# Tuning an antibody Fv against an HMA domain-containing protein

The target is an HMA domain-containing protein from Pseudomonadota: MAIFRINDMKCGACAPRIQRSILAIDDEAKIGVNARDKTVQVSGDLSDTDYMLAIQAAGYTPELLALAEAEQANAEKPQTKCCDSTSVKTSCCG

The starting Fv, with heavy (HC) and light (LC) chains each numbered sequentially: VH: QVQLVQSGAEVKKPGSSVKVSCKASGGSFNKYLFHWVRQAPGQGLEWMGGIAPREGLTDYNQRFKGRVTITADESTSTAYMELSSLRSEDTAVYYCARGIRLGGGAILINYWGQGTLVTVSS VL: DIVMTQTPLSLSVTPGQPASISCRSSQSLVDSDGDNLLHWYLQKPGQSPQLLIYFASNRLSGVPDRFSGSGSGTDFTLKISRVEAEDVGVYYCMQTLQLPFTFGQGTKLEIK

Computed backbone of the complex, before any changes:
């Protein structure tokens, strides 16, 4: 399992593009996208570098997180423009 | 960790064949592409061919006129390249390389084995 | 076959100075998605080639940011903003648009 921080992912509308790129190299990958935390979780049987390449090929700048960084990233809410409401997990790109 | 470990150096006579192995680790073998590139002494890189093990598909550089056979064995995570009817000009380092097929079908080769020197002399 | 032509074939650079390597293809390397299927490799002395740049301009993770790639279609450039001793070796461009895949002749970078 790999968790990537993708700071240039603006909203959940970016998720289908990232998912499609990962599934193109690994059609059995399990993908979780959190647009608010700007993280993508990938579970599959390719290397972390391969998934990073797929995300880069989709036009994004991924950073692979260590376990401690991944826990911190899941706790953060770095969305200032789109999601200033009290509602959690609301997409704001559209 | 990705590793491609190739078989050791070989000395061969003209007219014989050589089979070089490439054992891959780090990831699911069948989901990758394996390519073979050679480099004659003091020369550049020449693509020989490749295999997609999951699909069982091979492609060859026609410059070798059917002398190259590329195979893969999933059970041992090993790719093979066999070059037949060896000539002195086939003296080279033979590399295996691992690639992926990205979205849109584009191929990227991003990991290389250590190389196998094959010397053809009488 | 797509012919890949590199210039210069040899380059001697003082440490800290920039270097620039040109790669020209005999036909466009743009695929149906608009990507340039041109890649740059470095082969350090006694080593296997290693990928630096893919799709003309994307730096592989772990490659120093002093390396940059640019260009489109038939004309591509690899630049090193400040050459270091570890950058010595032979640089190759490679196309993967069509079979057979082909490489440039290589550019040998030396420190003077």

Every structure and binding outcome here is a computational prediction, and none comes from an assay.

## The light-chain edge

The first step is LC L60F, in CDR-L2, where the leucine rests against L53 on a target helix. If you make this mutation, predicted binding stays about where it was. The phenylalanine keeps target L53 and also reaches T49, but the extra contact seems to add little. The starting design remains the current lead.

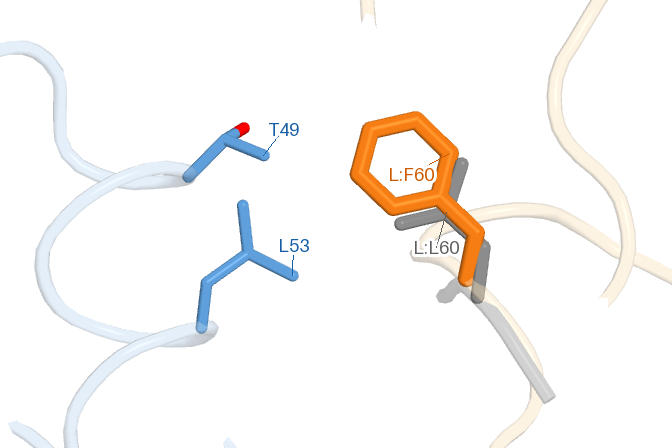
LC L60F beside target T49 and L53, with the old side chain in gray, the new one in orange and target residues in blue. Dashes in these pictures mark polar contacts in a single prediction; only those that persist from model to model count as bonds in the text.

## The heavy chain and the acidic loops

HC K31Y replaces a CDR-H1 lysine that forms salt bridges with target D26, E28 and D45 and lies against L46. With this mutation on the binder, predicted binding is down versus the current lead. The variant cannot be placed reliably on the target, so its contacts are unknown. A neutral ring is probably a poor substitute for a positive charge among these carboxylates.

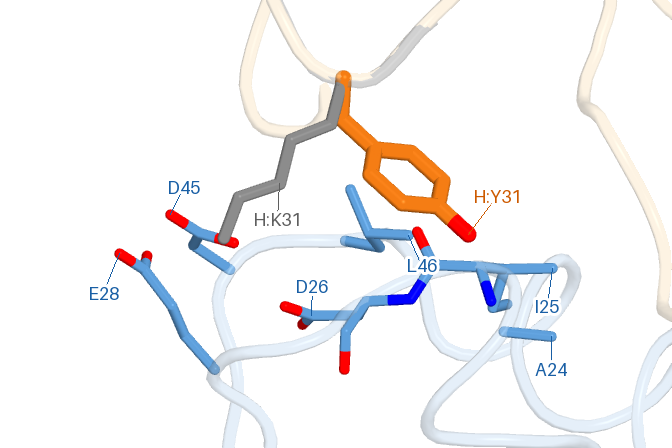
HC K31Y laid onto the earlier design's pose, near target D26, E28, D45 and L46.

HC S28L + R54Y changes two loops at once. In CDR-H1, S28 touches target D45 and shares a backbone-to-backbone hydrogen bond with it, while R54 in CDR-H2 forms a salt bridge with target D27. In our computational screen, the pair is predicted to weaken binding. No dependable structure emerges, and this step cannot separate the effects of the two mutations.

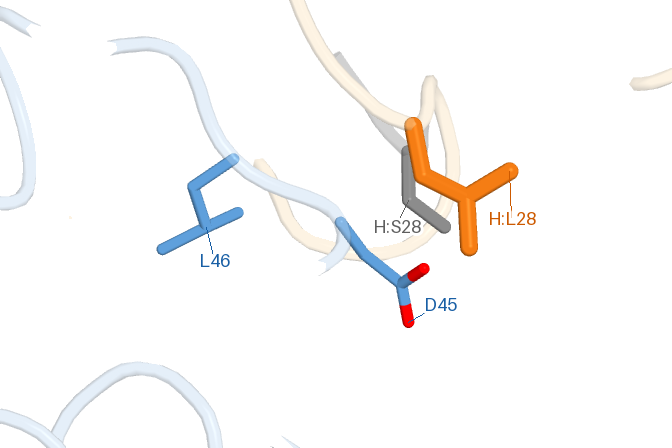
HC S28L beside target D45 and L46.

The next step makes HC R54Y alone, replacing the partner of target D27. If you make just this change, predicted binding goes down. The binding geometry is again uncertain, but R54Y is enough to do harm, plausibly because tyrosine cannot supply the salt bridge. The effect of HC S28L remains unknown.

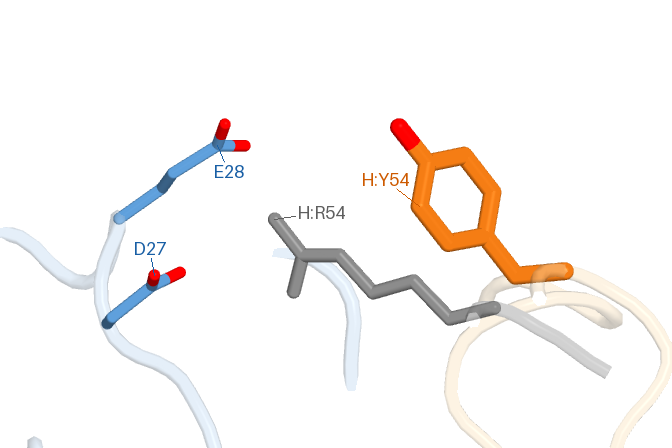
HC R54Y beside target D27 and E28.

## In and around CDR-H3

HC G27Y + R101M alters two residues at the fringe of the interface. G27 in CDR-H1 grazes target D45 and L46, and R101 in CDR-H3 brushes target A24 and I25. With both on the binder, modelled binding falls far below the current lead, and there is no trustworthy arrangement to inspect. Replacing glycine could distort its loop, and removing arginine could reduce attraction to the acidic surface, but either explanation is a guess.

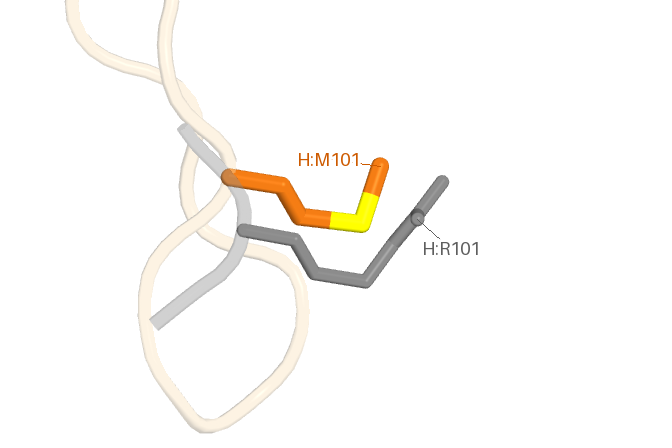
HC R101M, with no target residue close enough to be drawn.

HC Y111R changes the end of CDR-H3, where the tyrosine makes glancing contact with target T49 and D50. Our screen predicts essentially unchanged binding. The arginine only skims target S47 and T49, while neighbouring HC N110 gains a hydrogen bond to target D50. Position 111 may be too peripheral for this swap to matter, and the tyrosine stays.

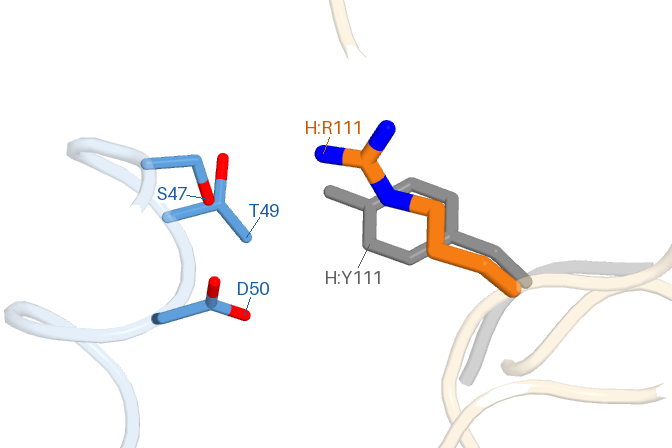
HC Y111R beside target S47, T49 and D50.

HC R54N + I100N puts asparagine in place of both the arginine paired with target D27 and a CDR-H3 isoleucine that leans on target L53. Make these together and predicted binding drops sharply, leaving no reliable picture of the complex. Giving up a charge pair and a hydrophobic contact at once is a likely cause, though their shares are unknown.

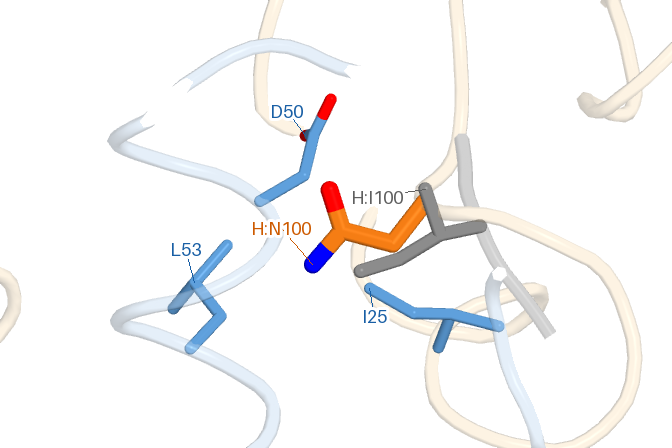
HC I100N laid onto the earlier design's pose, near target I25, D50 and L53.

## CDR-H2 and target D27

HC R54K swaps the arginine that pairs with target D27 for another positive residue. With lysine here, computed binding is down against the current lead. The variant's placement is uncertain, but charge alone appears insufficient. Arginine's longer reach and broad, hydrogen-bonding guanidinium group could explain why it outperforms both lysine and tyrosine.

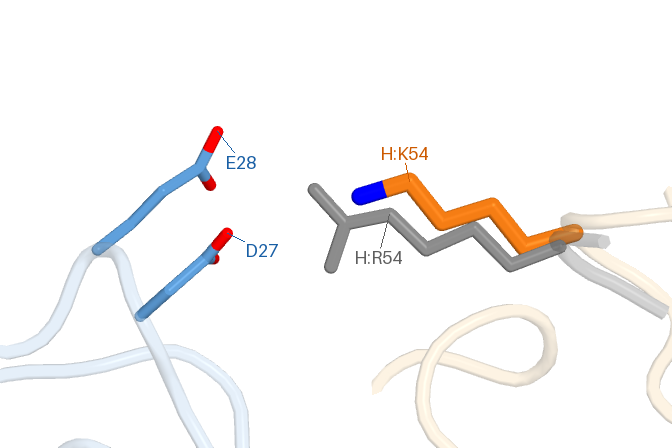
HC R54K beside target D27 and E28.

## The target helices and their neighbouring loops

HC G103L adds a side chain in the middle of CDR-H3, where glycine only just reaches target A24. In our screen, the mutation is predicted to strengthen binding, and it joins the current lead. The leucine lies along target R20, S21 and A24. Elsewhere, HC I100 gains contact with target I25, and LC Y54 settles against target Q56. The likely benefit is that a nonpolar side chain covers helix surface that glycine leaves open.

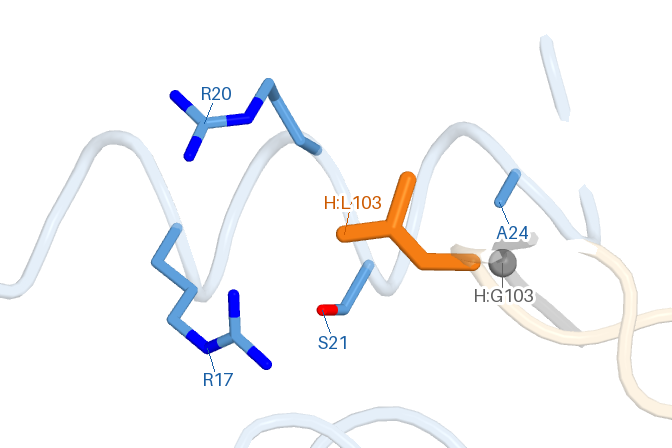
HC G103L beside target R17, R20, S21 and A24.

HC K31R returns to the lysine that bridges to target D26, E28 and D45 and touches L46. If you put arginine there, predicted binding goes down. It forms salt bridges with target D26, D27 and E28 but lets go of D45 and L46, while HC N110 gains a hydrogen bond to target D50. Lysine may suit this site because it ties both acidic loops together, whereas arginine engages only one.

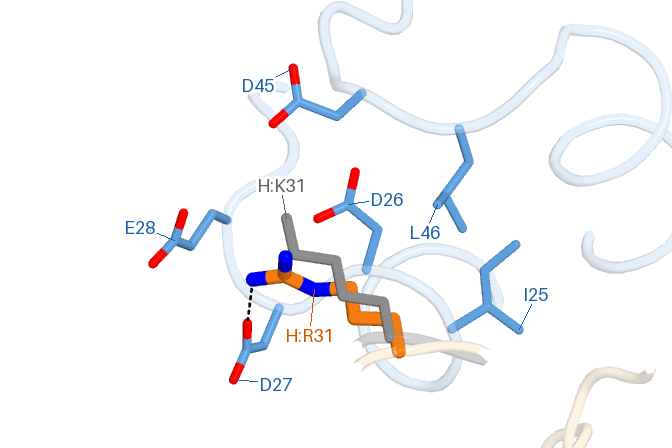
HC K31R among target D26, D27, E28, D45 and L46.

HC L108F enlarges a CDR-H3 leucine that sits against target L53. With the ring on the binder, expected binding is lower than for the current lead. The phenylalanine still touches target L53, but HC I100 loses its own contact there. This suggests crowding, with the larger residue displacing a neighbour from a shared hydrophobic patch.

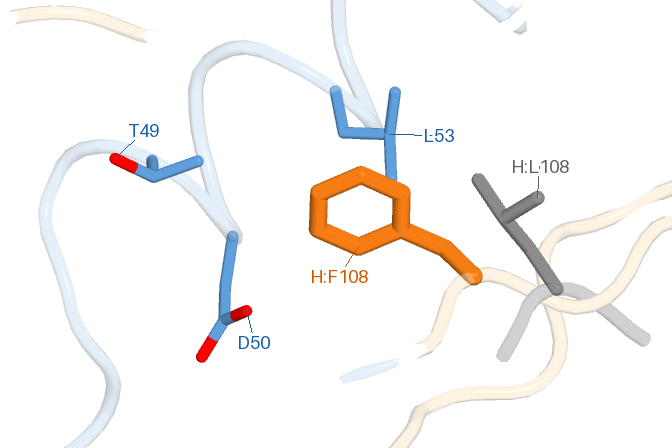
HC L108F beside target T49, D50 and L53.

HC S28A + L57T trims the serine that lies against target D45 and changes a CDR-H2 leucine with no consistent target contact. The screen predicts stronger binding, so both mutations carry forward alongside HC G103L. The alanine still touches target D45, and the threonine makes no lasting contact. The contacts do not explain the gain, and neither mutation can be credited alone.

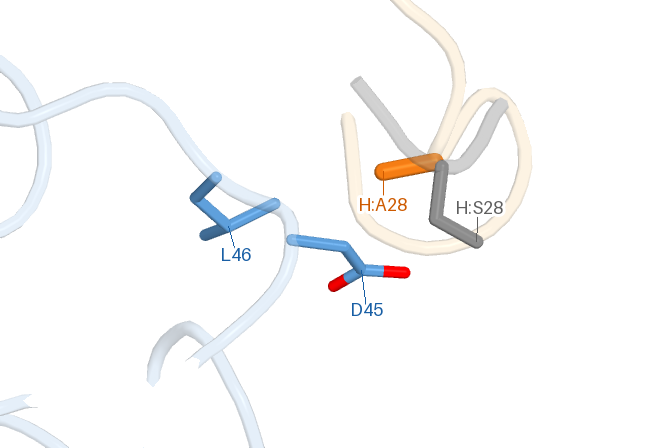
HC S28A beside target D45 and L46.

HC L103K puts a charge where leucine covers target R20, S21 and A24. Make this mutation and modelled binding falls. Of those contacts, the lysine keeps only S21. It may be repelled by target R17 and R20, and its charged tip is costly to bury. Together with the glycine comparison, this points to a preference for nonpolar bulk.

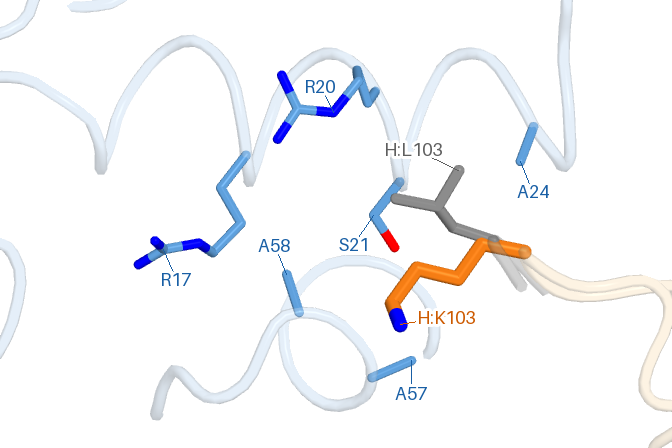
HC L103K near target R17, R20, S21 and A24.

## Around target D50 and L53

HC Y32R + N110L changes a CDR-H1 tyrosine that contacts target L46 and D50 and hydrogen-bonds to the latter. It also replaces a CDR-H3 asparagine that lightly brushes target T49, D50 and L53. With this pair on the binder, predicted binding is down versus the current lead.

The arginine merely grazes target D45 and L46, forming no salt bridge. The new leucine meets target L53, but LC L60 loses its contact there. Losing the tyrosine's fit and hydrogen bond is a plausible cause, although neither mutation is tested alone.

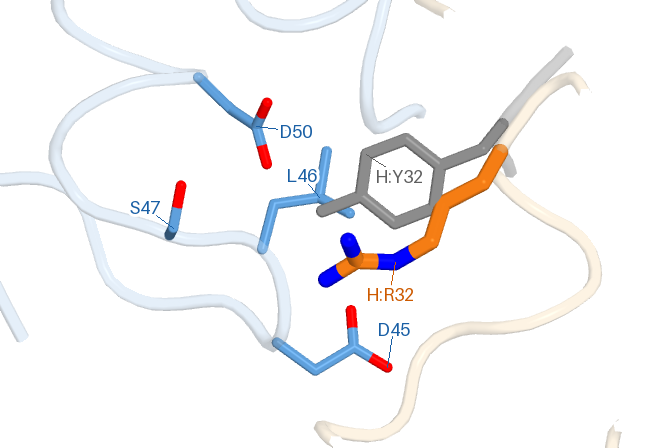
HC Y32R beside target D45, L46, S47 and D50.

HC I100L moves the branch point of a side chain that touches target I25 and L53. In our screen, it is predicted to strengthen binding, and it becomes part of the current lead. The leucine keeps target I25 and trades L53 for D50.

Other contacts shift too. HC L103 reaches target R17, LC Y54 hydrogen-bonds to the backbone of target L53, and LC N58 meets target Q56, while HC L102 eases away from target A57. Since isoleucine and leucine are so alike in size and chemistry, the gain probably comes from shape, which may let both chains seat better.

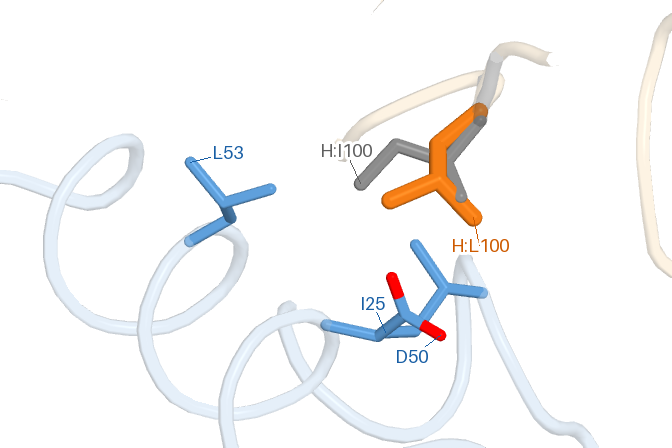
HC I100L beside target I25, D50 and L53.

## CDR-H3 beside target A24 and I25

HC L102N puts a polar amide in place of a leucine in loose contact with target A24, I25, A54 and A57. If you make this mutation, predicted binding drops steeply. The asparagine rests against target A24, and HC L100 picks up target L53. Meanwhile, HC L103 leaves target R17, R20 and S21 for I25 and A54. Despite its light contacts, HC L102 seems to hold the loop in position over a nonpolar patch.

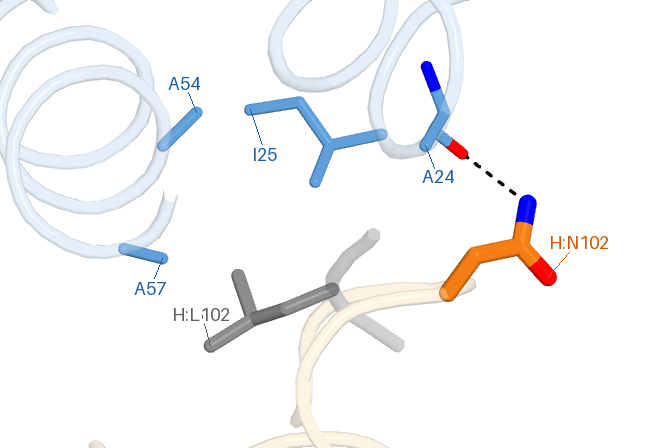
HC L102N among target A24, I25, A54 and A57.

HC R101F replaces the arginine that skims target A24 and I25. With phenylalanine on the binder, computed binding is down relative to the current lead. The ring makes the same faint contacts, and LC N58 loses touch with target Q56. Local contacts explain little here. The arginine may contribute long-range attraction or support the loop's shape, which would also fit the earlier pair containing HC R101M.

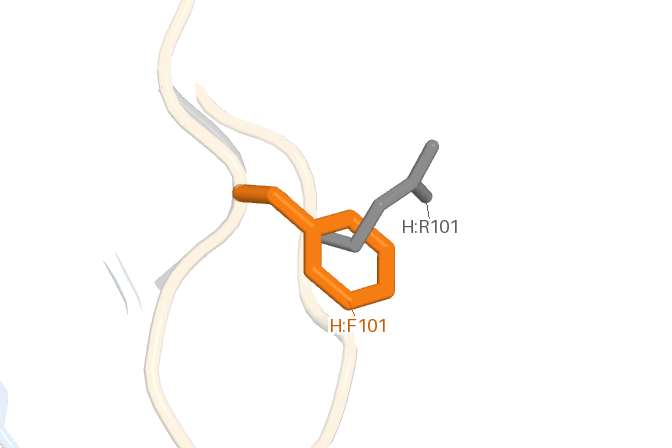
HC R101F, with no target residue near enough to be shown.

## The whole interface

The best design carries HC S28A + L57T + I100L + G103L and is predicted to bind far better than the start, with a confidently modelled interface.

Its sequence is: VH: QVQLVQSGAEVKKPGSSVKVSCKASGGAFNKYLFHWVRQAPGQGLEWMGGIAPREGTTDYNQRFKGRVTITADESTSTAYMELSSLRSEDTAVYYCARGLRLLGGAILINYWGQGTLVTVSS VL: DIVMTQTPLSLSVTPGQPASISCRSSQSLVDSDGDNLLHWYLQKPGQSPQLLIYFASNRLSGVPDRFSGSGSGTDFTLKISRVEAEDVGVYYCMQTLQLPFTFGQGTKLEIK

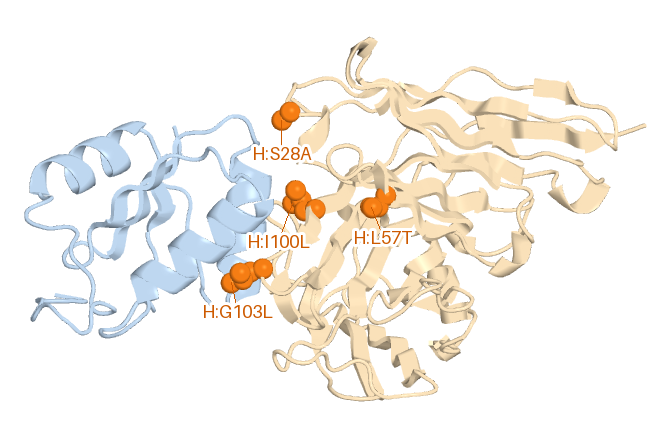
The whole final complex, with the target in pale blue, the binder in pale orange and side chains that differ from the start as orange spheres.

At the target's acidic residues, the predictions favor specific partners. Lysine at HC 31 spans target D26, E28 and D45, and arginine at HC 54 pairs with target D27. Target D50 takes a hydrogen bond from HC Y32 and a salt bridge from HC R98, though the latter is never varied.

Along the helices, they favor leucines: HC 100 against target I25 and D50, HC 103 along target R17 to A24, HC 108 on target L53, and HC 102 as a likely support for the loop. LC Y54, F55, N58, R59 and L60 complete the interface around target L53, Q56 and A57. Alanine at HC 28 and threonine at HC 57 are favored as a pair, while LC L60F and HC Y111R are tolerated without benefit.

The predictions argue against replacing HC K31 or R54, even with another positive residue, and against trading HC R101 for a hydrophobic one. They also disfavor a polar residue at HC 102, a positive charge at HC 103 and an aromatic ring at HC 108. Across this surface, the favored side chains match the target in shape and reach as well as in charge or hydrophobicity.